# Walking an antibody across an MpsC-domain protein, edit by edit

The target is the Na+-translocating membrane potential-generating system MpsC domain-containing protein from Hyellaceae.

Target sequence: MTNNVPSRGEMERNLSQSIQAFYRDRLSCRVGKISCHIFGNQVAIIVENSVTSLERVLNNSEDQNFVRDLRNRIDCIVKSELITKIKQIIGVEVIDLTIDTTLEHNFTGVLVLLNEMPQTRKTKRN

Starting binder, an antibody Fv with heavy chain HC and light chain LC, each numbered sequentially: VH: QVQLQQSGPELVRPGVSVKISCKGSGYTFTNDVIHWVKQSHAKSLEWIGVFILIPGMANYNQKFKGRATMTVDKSSSTAYMELARLTSEDSAIYYCARSDDEDDYPLNMDYWGQGTSVTVSS VL: DIVLTQSPASLAVSLGQRATISCRASESLYVGNKNRLNWFQQKPGQPPKLLISAGSKRESGVPARFIGSGSGTDFSLNIHPVEEDDTAMYFCQQGITLPPTFGGGTKLEIK

Predicted complex (target, then binder):
Amino acid sequence: MTNNVPSRGEMERNLSQSIQAFYRDRLSCRVGKISCHIFGNQVAIIVENSVTSLERVLNNSEDQNFVRDLRNRIDCIVKSELITKIKQIIGVEVIDLTIDTTLEHNFTGVLVLLNEMPQTRKTKRN
Amino acid sequence: QVQLQQSGPELVRPGVSVKISCKGSGYTFTNDVIHWVKQSHAKSLEWIGVFILIPGMANYNQKFKGRATMTVDKSSSTAYMELARLTSEDSAIYYCARSDDEDDYPLNMDYWGQGTSVTVSS
Amino acid sequence: DIVLTQSPASLAVSLGQRATISCRASESLYVGNKNRLNWFQQKPGQPPKLLISAGSKRESGVPARFIGSGSGTDFSLNIHPVEEDDTAMYFCQQGITLPPTFGGGTKLEIK
Repeated sequence: MTNNVPSRGEMERNLSQSIQAFYRDRLSCRVGKISCHIFGNQVAIIVENSVTSLERVLNNSEDQNFVRDLRNRIDCIVKSELITKIKQIIGVEVIDLTIDTTLEHNFTGVLVLLNEMPQTRKTKRN
Repeated sequence: QVQLQQSGPELVRPGVSVKISCKGSGYTFTNDVIHWVKQSHAKSLEWIGVFILIPGMANYNQKFKGRATMTVDKSSSTAYMELARLTSEDSAIYYCARSDDEDDYPLNMDYWGQGTSVTVSS
Repeated sequence: DIVLTQSPASLAVSLGQRATISCRASESLYVGNKNRLNWFQQKPGQPPKLLISAGSKRESGVPARFIGSGSGTDFSLNIHPVEEDDTAMYFCQQGITLPPTFGGGTKLEIK
């Protein structure tokens, strides 16, 4: 049959495109650069400009507990989406995922632990 | 075209609750914010709160916190605002409004419902 | 809360003349290279209609005779020439922080 095993780079690009679409379609947020890096049984993801316009307005308010709760709920939704997309695109299960967003610098960082190394098409340099 | 259609006038006695609906047409409630605004005496405008569809949280004006409850039924594209323990001071016109999601201003209320008149009398 | 003070409370203007409505904010509304101040028109029996956003941006379908200006804490709405259809209440509204707040309104009448 044909070679259906994606390269690491193809997985990384597909994941980045999926994340961008999720932010645009679900959160009405046009994010900046998305960096996805698969390394062994781990994935590192950075989403620049991931803070929503409403959150930026709320930074001017006195209700910091509401802003914290809002961001925590958004990040829970992002975590659920990422777990689904990683399974679909990378083909392995997620053991755990940590996510944190800084409002001050407007980015989200994600570290993912996979249950095994992804199966990828070999690069020619080996 | 975007339209917000609100439920009809309410005449109620003091101490009860009223629940006002706001149905969207021409767009779907997916990732918007829905505001609720009170207008007393046809002049004074007062913000009640905002429902943030994603992630499904409400932020209330302190003056209405504990009395107002905002919800959304996404399947019917209908927002609701319930106001409890009504007094004569709650007699007003109540509006729902949304912001244009193409702007970076979630507090711009550019589409308004027609208003729901609530009269509280003994 | 940010207080918006409109003046005058009522204004009677001859057809074809200029109406000027001012709005003063208790804090600067300037953030991110934009003024977070809106103007609404409310005709009798109708909901408010957004006329001007960001201090000076006319919304779609708003005639050029409506001009918003100002920055920071001091804003104005100019209507020139005034037409009979302009009889309405006019409100400013800040959108910089929660709760968003409104000015007390200005009633414009054609005399």

Nothing here was made or tested in a laboratory; the structures, and every effect on binding, are computed predictions.

## Trial 1: HC P55A

Relative to the incumbent, here the starting binder, P55A was predicted to leave the association with the target about the same, so the incumbent stayed. HC P55 sits in CDR-H2, where its ring lay against the target's L70, R73 and I74. A55 kept only R73, touching it and adding an H-bond from its own backbone. Nearby, HC I54 gained contact with the target's I77 and HC D104 an H-bond to S53, while HC N31 lost its H-bond to S28. These small gains may have offset the smaller side chain.

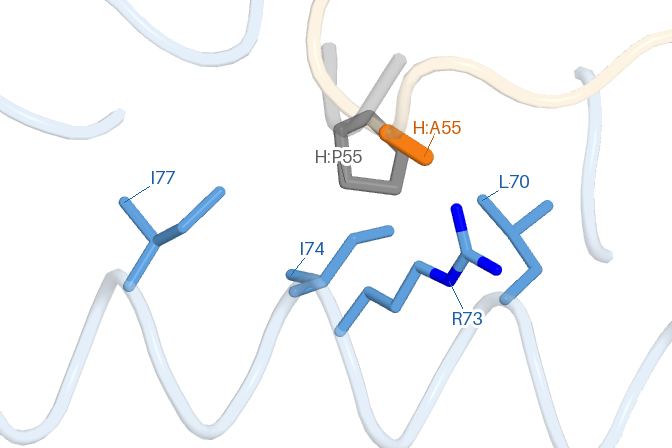
Close-up of HC P55A with the target's L70, R73, I74 and I77; the old side chain is gray, the new one orange and the target blue. Here and below, any dashes link polar atoms that lie close in one sampled model; a bond that most other predictions lack is treated as absent in the text.

## Trial 2: LC I96S

Applied to this binder, I96S was predicted to be neutral for binding the target, and the incumbent was kept. LC I96, in CDR-L3, used its backbone to H-bond the target's N60. With serine there, that bond was gone and only a slight contact with the target's V57 remained. Since the prediction hardly moved, the I96 bond to N60 probably contributed little.

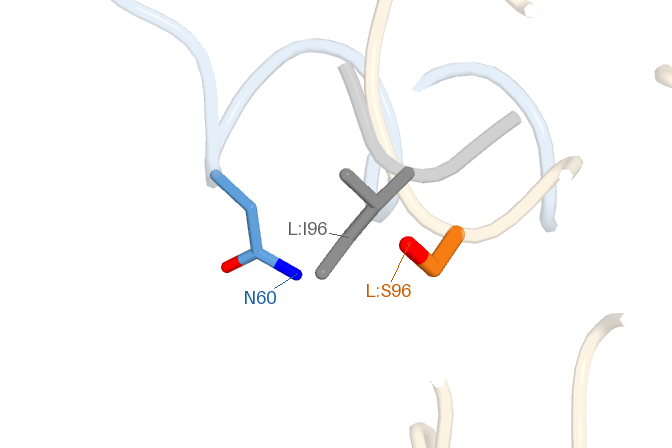
Close-up of LC I96S with the target's N60.

## Trial 3: LC I96L

Computed for I96L, at the same CDR-L3 position: essentially unaltered binding to the target, with no change of incumbent. Leucine is as greasy as isoleucine but branches differently. It too lost the backbone H-bond to the target's N60, keeping light contact with N60 and V57. Polar or nonpolar, the side chain at LC 96 seemed to matter little in this setting, perhaps because it met so little of the target.

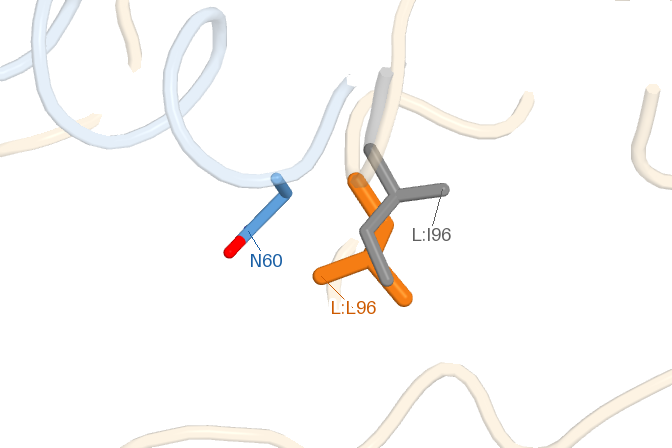
Close-up of LC I96L with the target's N60.

## Trial 4: LC G32E

Binding to the target was examined for the G32E variant, and the predicted result was a gain over the incumbent; G32E was carried forward. LC G32, in CDR-L1, has no side chain and had no lasting contact with the target. E32 formed a salt bridge with the target's R56. This is the likeliest reason for the gain, as a negative side chain suits an exposed arginine's positive charge. Three H-bonds also appeared: from the HC D104 backbone to the target's S53, and from LC T97 and the LC L98 backbone to S61.

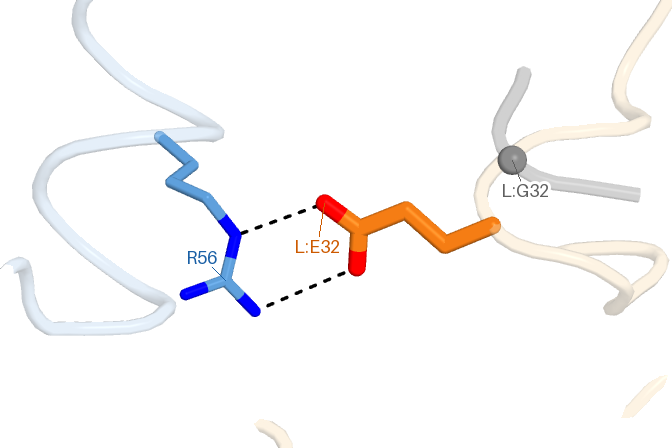
Close-up of LC G32E with the target's R56.

## Trial 5: HC M57L, HC D101N, LC V31F and LC T97S

Predicted consequence of M57L, D101N, V31F and T97S together: strengthened binding. All four were carried forward, making a new incumbent. In CDR-H2, L57 held the same target surface as M57: F66, D69, L70 and R73. In CDR-H3, D101 had no lasting contact, and N101 made a faint one with the target's S28.

The light chain changed more. V31, in CDR-L1, had not reached the target; F31 lay against its R56, V57 and N60. In CDR-L3, S97 gave up T97's H-bond to S61 for a light touch. The broad aromatic face of F31 may have helped most, but the four edits were never separated.

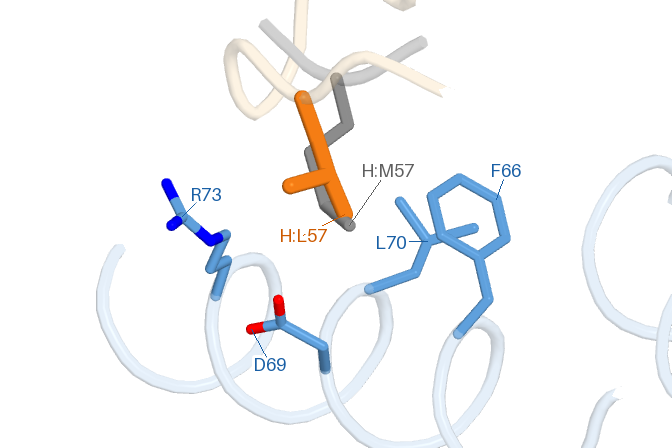
Close-up of HC M57L with the target's F66, D69, L70 and R73.

## Trial 6: HC P55M, HC D103H, HC P106N and LC E32Y

Relative to the incumbent, P55M, D103H, P106N and E32Y were predicted to weaken the association with the target greatly, and the incumbent stayed. In CDR-H2, P55 lay against the target's L70, R73 and I74. In CDR-H3, the D103 backbone H-bonded S53, and P106 rested on S53, L54 and V57. In CDR-L1, E32 held its salt bridge with R56.

The variant's placement on the target was too uncertain to read any new contacts. Tyrosine cannot replace glutamate's charge opposite R56, which may be part of the loss, but the four edits cannot be told apart.

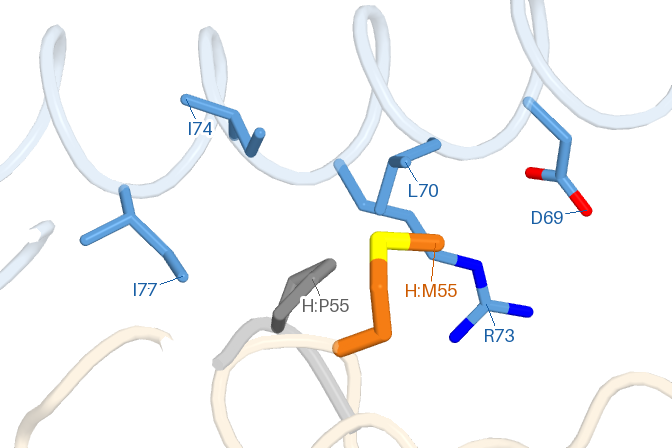
Close-up of HC P55M, laid onto the earlier design's pose, with the target's D69, L70, R73, I74 and I77.

## Trial 7: HC L107P

Applied to this binder, L107P was predicted to be detrimental to binding the target, and it was not kept. HC L107, in CDR-H3, lay against the target's L54. P107 made no lasting contact, and its neighbor HC P106 also lost L54, although HC Y105 moved onto it. As a lone edit, this one can be judged directly: a flexible nonpolar side chain probably fits L54 better than proline's compact ring.

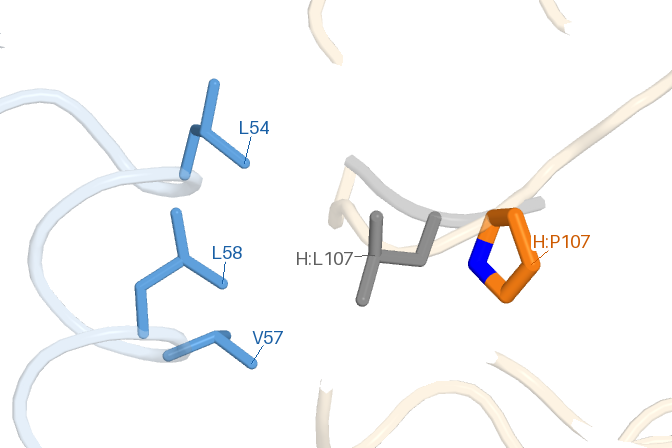
Close-up of HC L107P with the target's L54, V57 and L58.

## Trial 8: HC I54K, HC G56R, LC R36N and LC G95A

Computed for I54K, G56R, R36N and G95A together: far weaker binding to the target, leaving the incumbent in place. In CDR-H2, I54 had lightly touched the target's R26, L27 and I77; K54 brought a positive charge close to positive R26. This repulsion is a plausible contributor. Beside it, G56 had only grazed R73, and R56 gained a backbone H-bond to it. In CDR-L1, R36 lost its slight contact with V57 on becoming asparagine, while in CDR-L3, A95 kept the faint V57 contact of G95. The share of each edit is unknown.

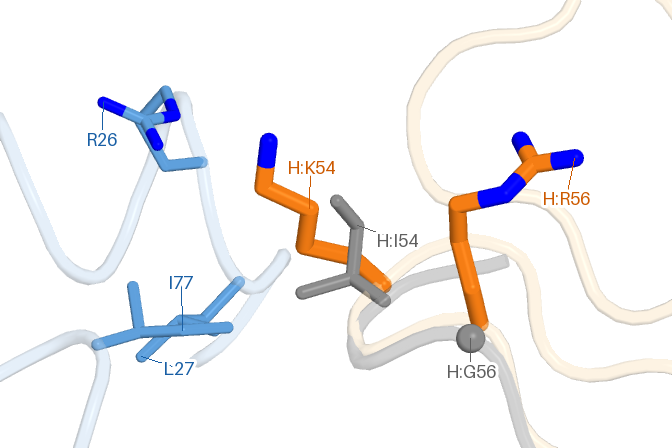
Close-up of HC I54K and HC G56R with the target's R26, L27 and I77.

## Trial 9: HC V33M, HC N101Y, LC F31Y and LC S97A

Binding to the target was examined for the variant with V33M, N101Y, F31Y and S97A, and the predicted result was near parity with the incumbent, which stayed. In CDR-H1, M33 made firmer contact with the target's L54 than V33 had. In CDR-H3, N101 had merely brushed S28; Y101 reached T52 and L54 and H-bonded the backbones of L27 and L54, the latter through its own backbone.

In CDR-L1, Y31 kept F31's contacts with R56, V57 and N60 and added an H-bond to the R56 backbone. In CDR-L3, A97, like S97, made only light contact. HC I52 lost L54, which may have offset some of the gains, but the contacts do not fully explain the even result.

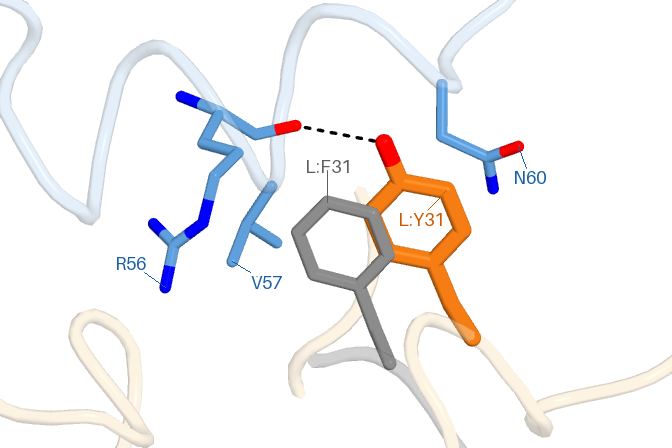
Close-up of LC F31Y with the target's R56, V57 and N60.

## Trial 10: HC N31A, HC N101T, HC D103S and HC Y105D

Predicted consequence of N31A, N101T, D103S and Y105D: binding preserved at about the same level, with no change of incumbent. In CDR-H1, N31 had an H-bond to the target's S28, which A31 reduced to a light touch. In CDR-H3, T101 kept N101's faint contact with S28. S103 lost the backbone H-bond that D103 made to S53, and D105 lost Y105's slight contact with S53. As a set, these polar contacts at the edge seemed dispensable, perhaps because the nonpolar contacts carried more of the binding.

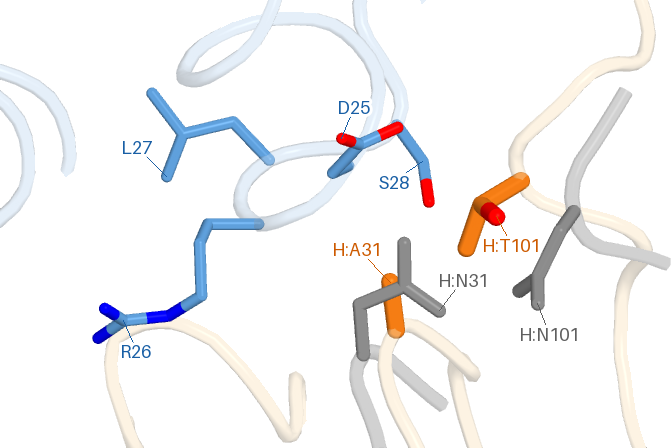
Close-up of HC N31A and HC N101T with the target's D25, R26, L27 and S28.

## Trial 11: HC I54Q, HC L57P, LC F31Y and LC I96Y

Relative to the incumbent, I54Q, L57P, F31Y and I96Y were predicted to weaken the association with the target greatly, so they were dropped. In CDR-H2, Q54 exchanged I54's light contacts for a firmer one with the target's I77, while P57 kept F66, L70 and R73 but lost L57's hold on D69. In CDR-L1, Y31 H-bonded the R56 backbone but lost F31's contact with V57. In CDR-L3, Y96 settled on N60 with a backbone H-bond, where I96 had only grazed it.

Most contacts survived, so they do not account for so large a loss. Proline's rigid ring at HC 57 may have strained the loop.

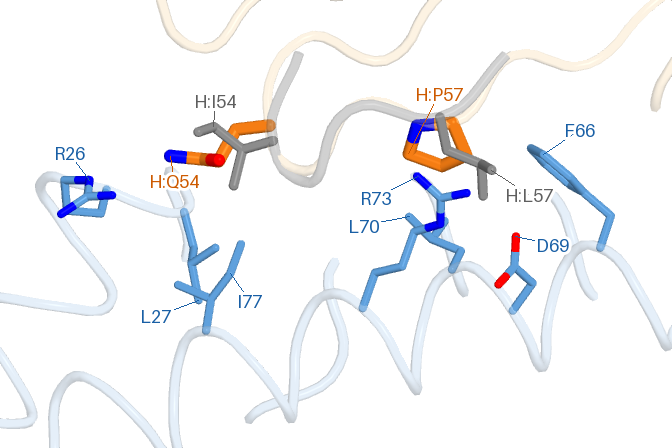
Close-up of HC L57P and HC I54Q with the target's R26, L27, F66, D69, L70, R73 and I77.

## Trial 12: LC R36V

Applied to this binder, R36V was predicted to be detrimental to binding the target, and the incumbent stayed. LC R36, in CDR-L1, made only a slight contact with the target's V57, and V36 made none that lasted. The edit was made alone, so the loss belongs to it, yet so small a contact hardly explains it. Arginine may matter here for something other than direct contact.

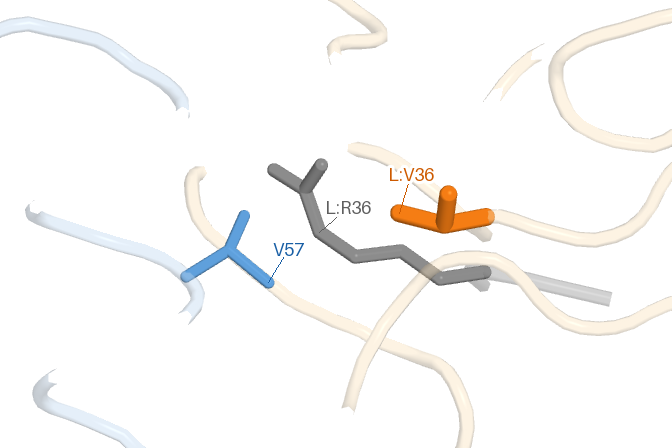
Close-up of LC R36V with the target's V57.

## Trial 13: HC A58T, HC D103G, HC P106V and LC E32N

Computed for A58T, D103G, P106V and E32N together: far weaker binding to the target, and none was kept. In CDR-H2, T58 touched the target's F66 as lightly as A58 had. In CDR-H3, G103 preserved D103's backbone H-bond to S53, while V106 kept P106's contacts with S53 and L54 but lost V57.

In CDR-L1, uncharged N32 lost E32's contact and salt bridge with R56, a likely part of the damage. HC D104 formed a new salt bridge with R56, evidently without making up the difference, and LC F31 lost V57.

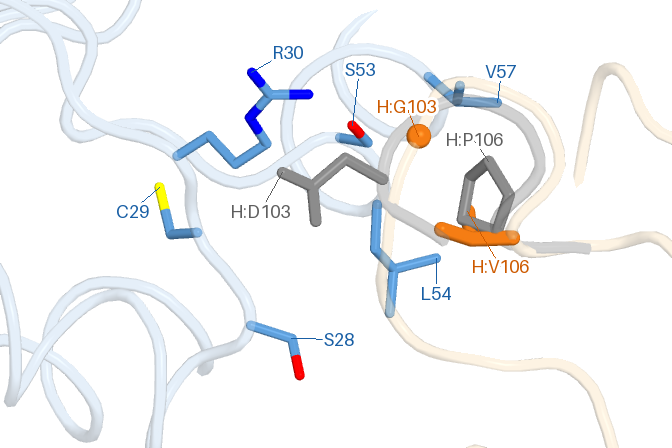
Close-up of HC P106V and HC D103G with the target's S28, C29, R30, S53, L54 and V57.

## Trial 14: HC P106T

Binding to the target was examined for the P106T variant, and the predicted result was a loss relative to the incumbent, which stayed. HC P106, in CDR-H3, lay against the target's S53, L54 and V57; T106 held none of them. The HC D103 backbone also lost its H-bond to S53, while HC N31 gained one to the D25 backbone. Threonine is more polar than proline, and probably suits the nonpolar L54 and V57 less well.

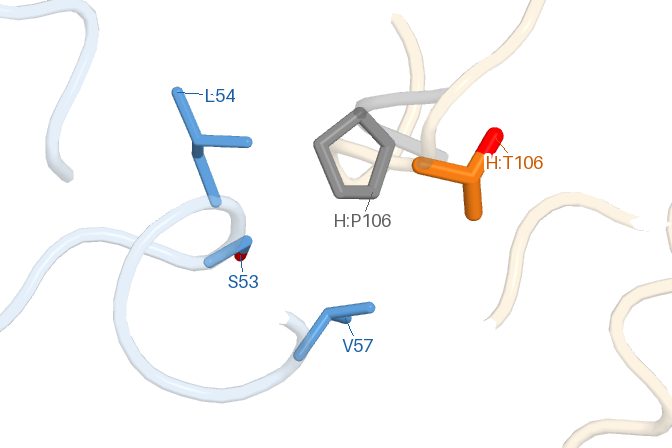
Close-up of HC P106T with the target's S53, L54 and V57.

## Trial 15: HC I54L, HC P55L, HC D104N and LC F31A

Predicted consequence of I54L, P55L, D104N and F31A: greatly weakened binding, with the incumbent unchanged. In CDR-H2, L54 sat more firmly on the target's R26 and L27 than I54 had, and L55 kept P55's contacts with L70, R73 and I74 while adding a backbone H-bond to R73. In CDR-H3, N104 still only skimmed the target, at S28 and S53.

In CDR-L1, however, A31 lost all of F31's contacts with R56, V57 and N60. Losing that large aromatic surface is the most visible cause, though not an isolated one.

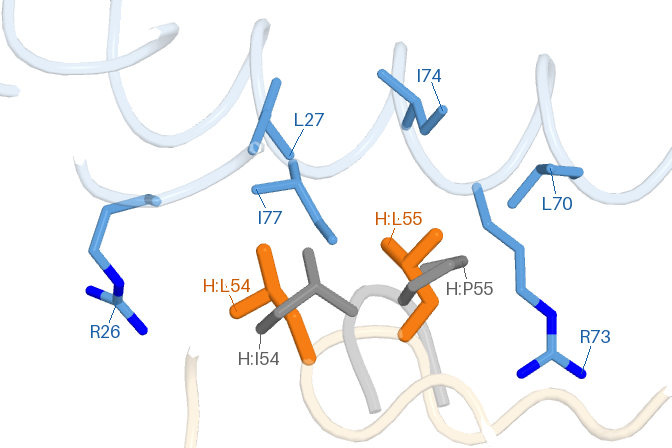
Close-up of HC P55L and HC I54L with the target's R26, L27, L70, R73, I74 and I77.

## Trial 16: HC V33L, HC I52L, HC L57F and HC N101L

Relative to the incumbent, V33L, I52L, L57F and N101L were predicted to weaken the association with the target, and they were not kept. In CDR-H1, L33 improved on V33's light contact with the target's L54. In CDR-H2, L52 still met L54, F66 and L70, as I52 had, and F57 still met F66, D69, L70 and R73, as L57 had. In CDR-H3, L101 made fuller contact with S28 than N101. The one recorded loss was between HC P55 and I74, too little to explain the result. Bulkier F57 may have fitted less comfortably.

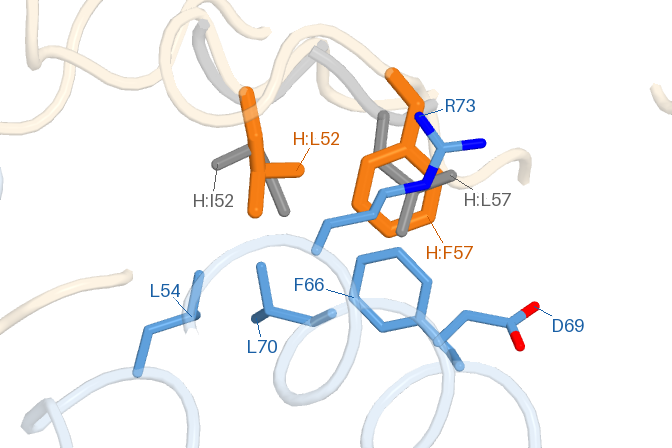
Close-up of HC L57F and HC I52L with the target's L54, F66, D69, L70 and R73.

## Trial 17: HC I52E, HC N59S, HC Y105W and LC G95A

Applied to this binder, I52E, N59S, Y105W and G95A were predicted to be strongly detrimental to binding the target, and the incumbent stayed. In CDR-H2, I52 lay against the target's L54, F66 and L70; E52 kept only L54. Placing a charge among those nonpolar side chains is a likely cause, though the edits came together. S59 kept N59's contact with F66. In CDR-H3, W105 gained S53 and V57, while in CDR-L3, A95 lost G95's faint touch on V57. LC F31 also let go of R56 and V57.

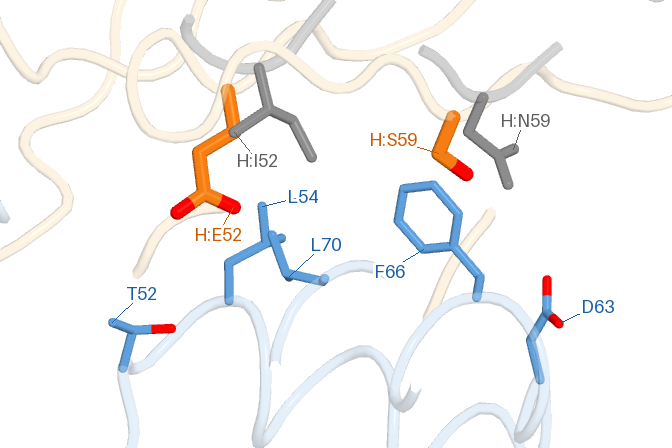
Close-up of HC I52E and HC N59S with the target's T52, L54, D63, F66 and L70.

## The final design

The best design overall was the one from trial 5: the starting binder with LC G32E, HC M57L, HC D101N, LC V31F and LC T97S. It was predicted to bind better than the start.

Final design: VH: QVQLQQSGPELVRPGVSVKISCKGSGYTFTNDVIHWVKQSHAKSLEWIGVFILIPGLANYNQKFKGRATMTVDKSSSTAYMELARLTSEDSAIYYCARSDNEDDYPLNMDYWGQGTSVTVSS VL: DIVLTQSPASLAVSLGQRATISCRASESLYFENKNRLNWFQQKPGQPPKLLISAGSKRESGVPARFIGSGSGTDFSLNIHPVEEDDTAMYFCQQGISLPPTFGGGTKLEIK

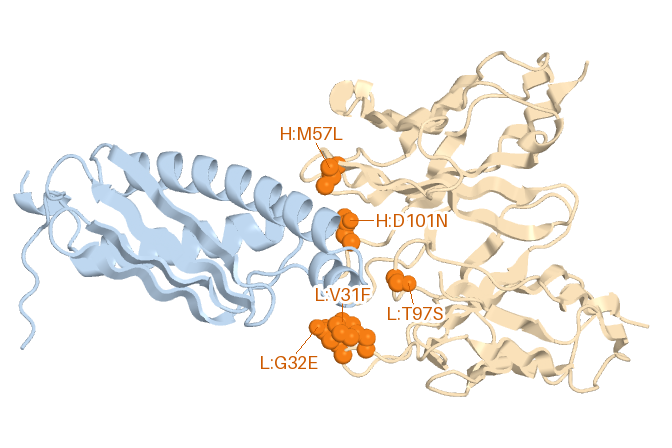
The whole final complex, target pale blue and binder pale orange, with the side chains that differ from the start as orange spheres.

## What this target wants from a binder

The predictions favor a nonpolar heavy-chain surface against the target's L54, V57, F66 and L70. HC 52 should be aliphatic: isoleucine served, and glutamate appeared only in a set that did far worse. HC 57 accepted methionine or leucine, while proline and phenylalanine appeared only in losing sets. In CDR-H3, P106 and L107 are worth keeping, since P106T and L107P each weakened predicted binding alone. HC P55 is less strict, as alanine was tolerated in the starting binder.

On the light chain, the clearest favorable edit was a glutamate at LC 32 to pair with the target's R56. An aromatic at LC 31 is also favored: phenylalanine arrived with a gain, tyrosine held level in one set but not another, and alanine fell in a losing set. LC R36 should stay, though its contacts do not show why.

The edges allow more freedom. HC 31, HC 103 and LC 97 tolerated smaller side chains in at least one set, and LC 96 accepted serine or leucine in the starting binder. What to avoid, on these predictions, is a positive charge at HC 54 near the target's R26, a charge at HC 52, and loss of the negative charge at LC 32. The first two cautions rest on grouped edits and remain inferences.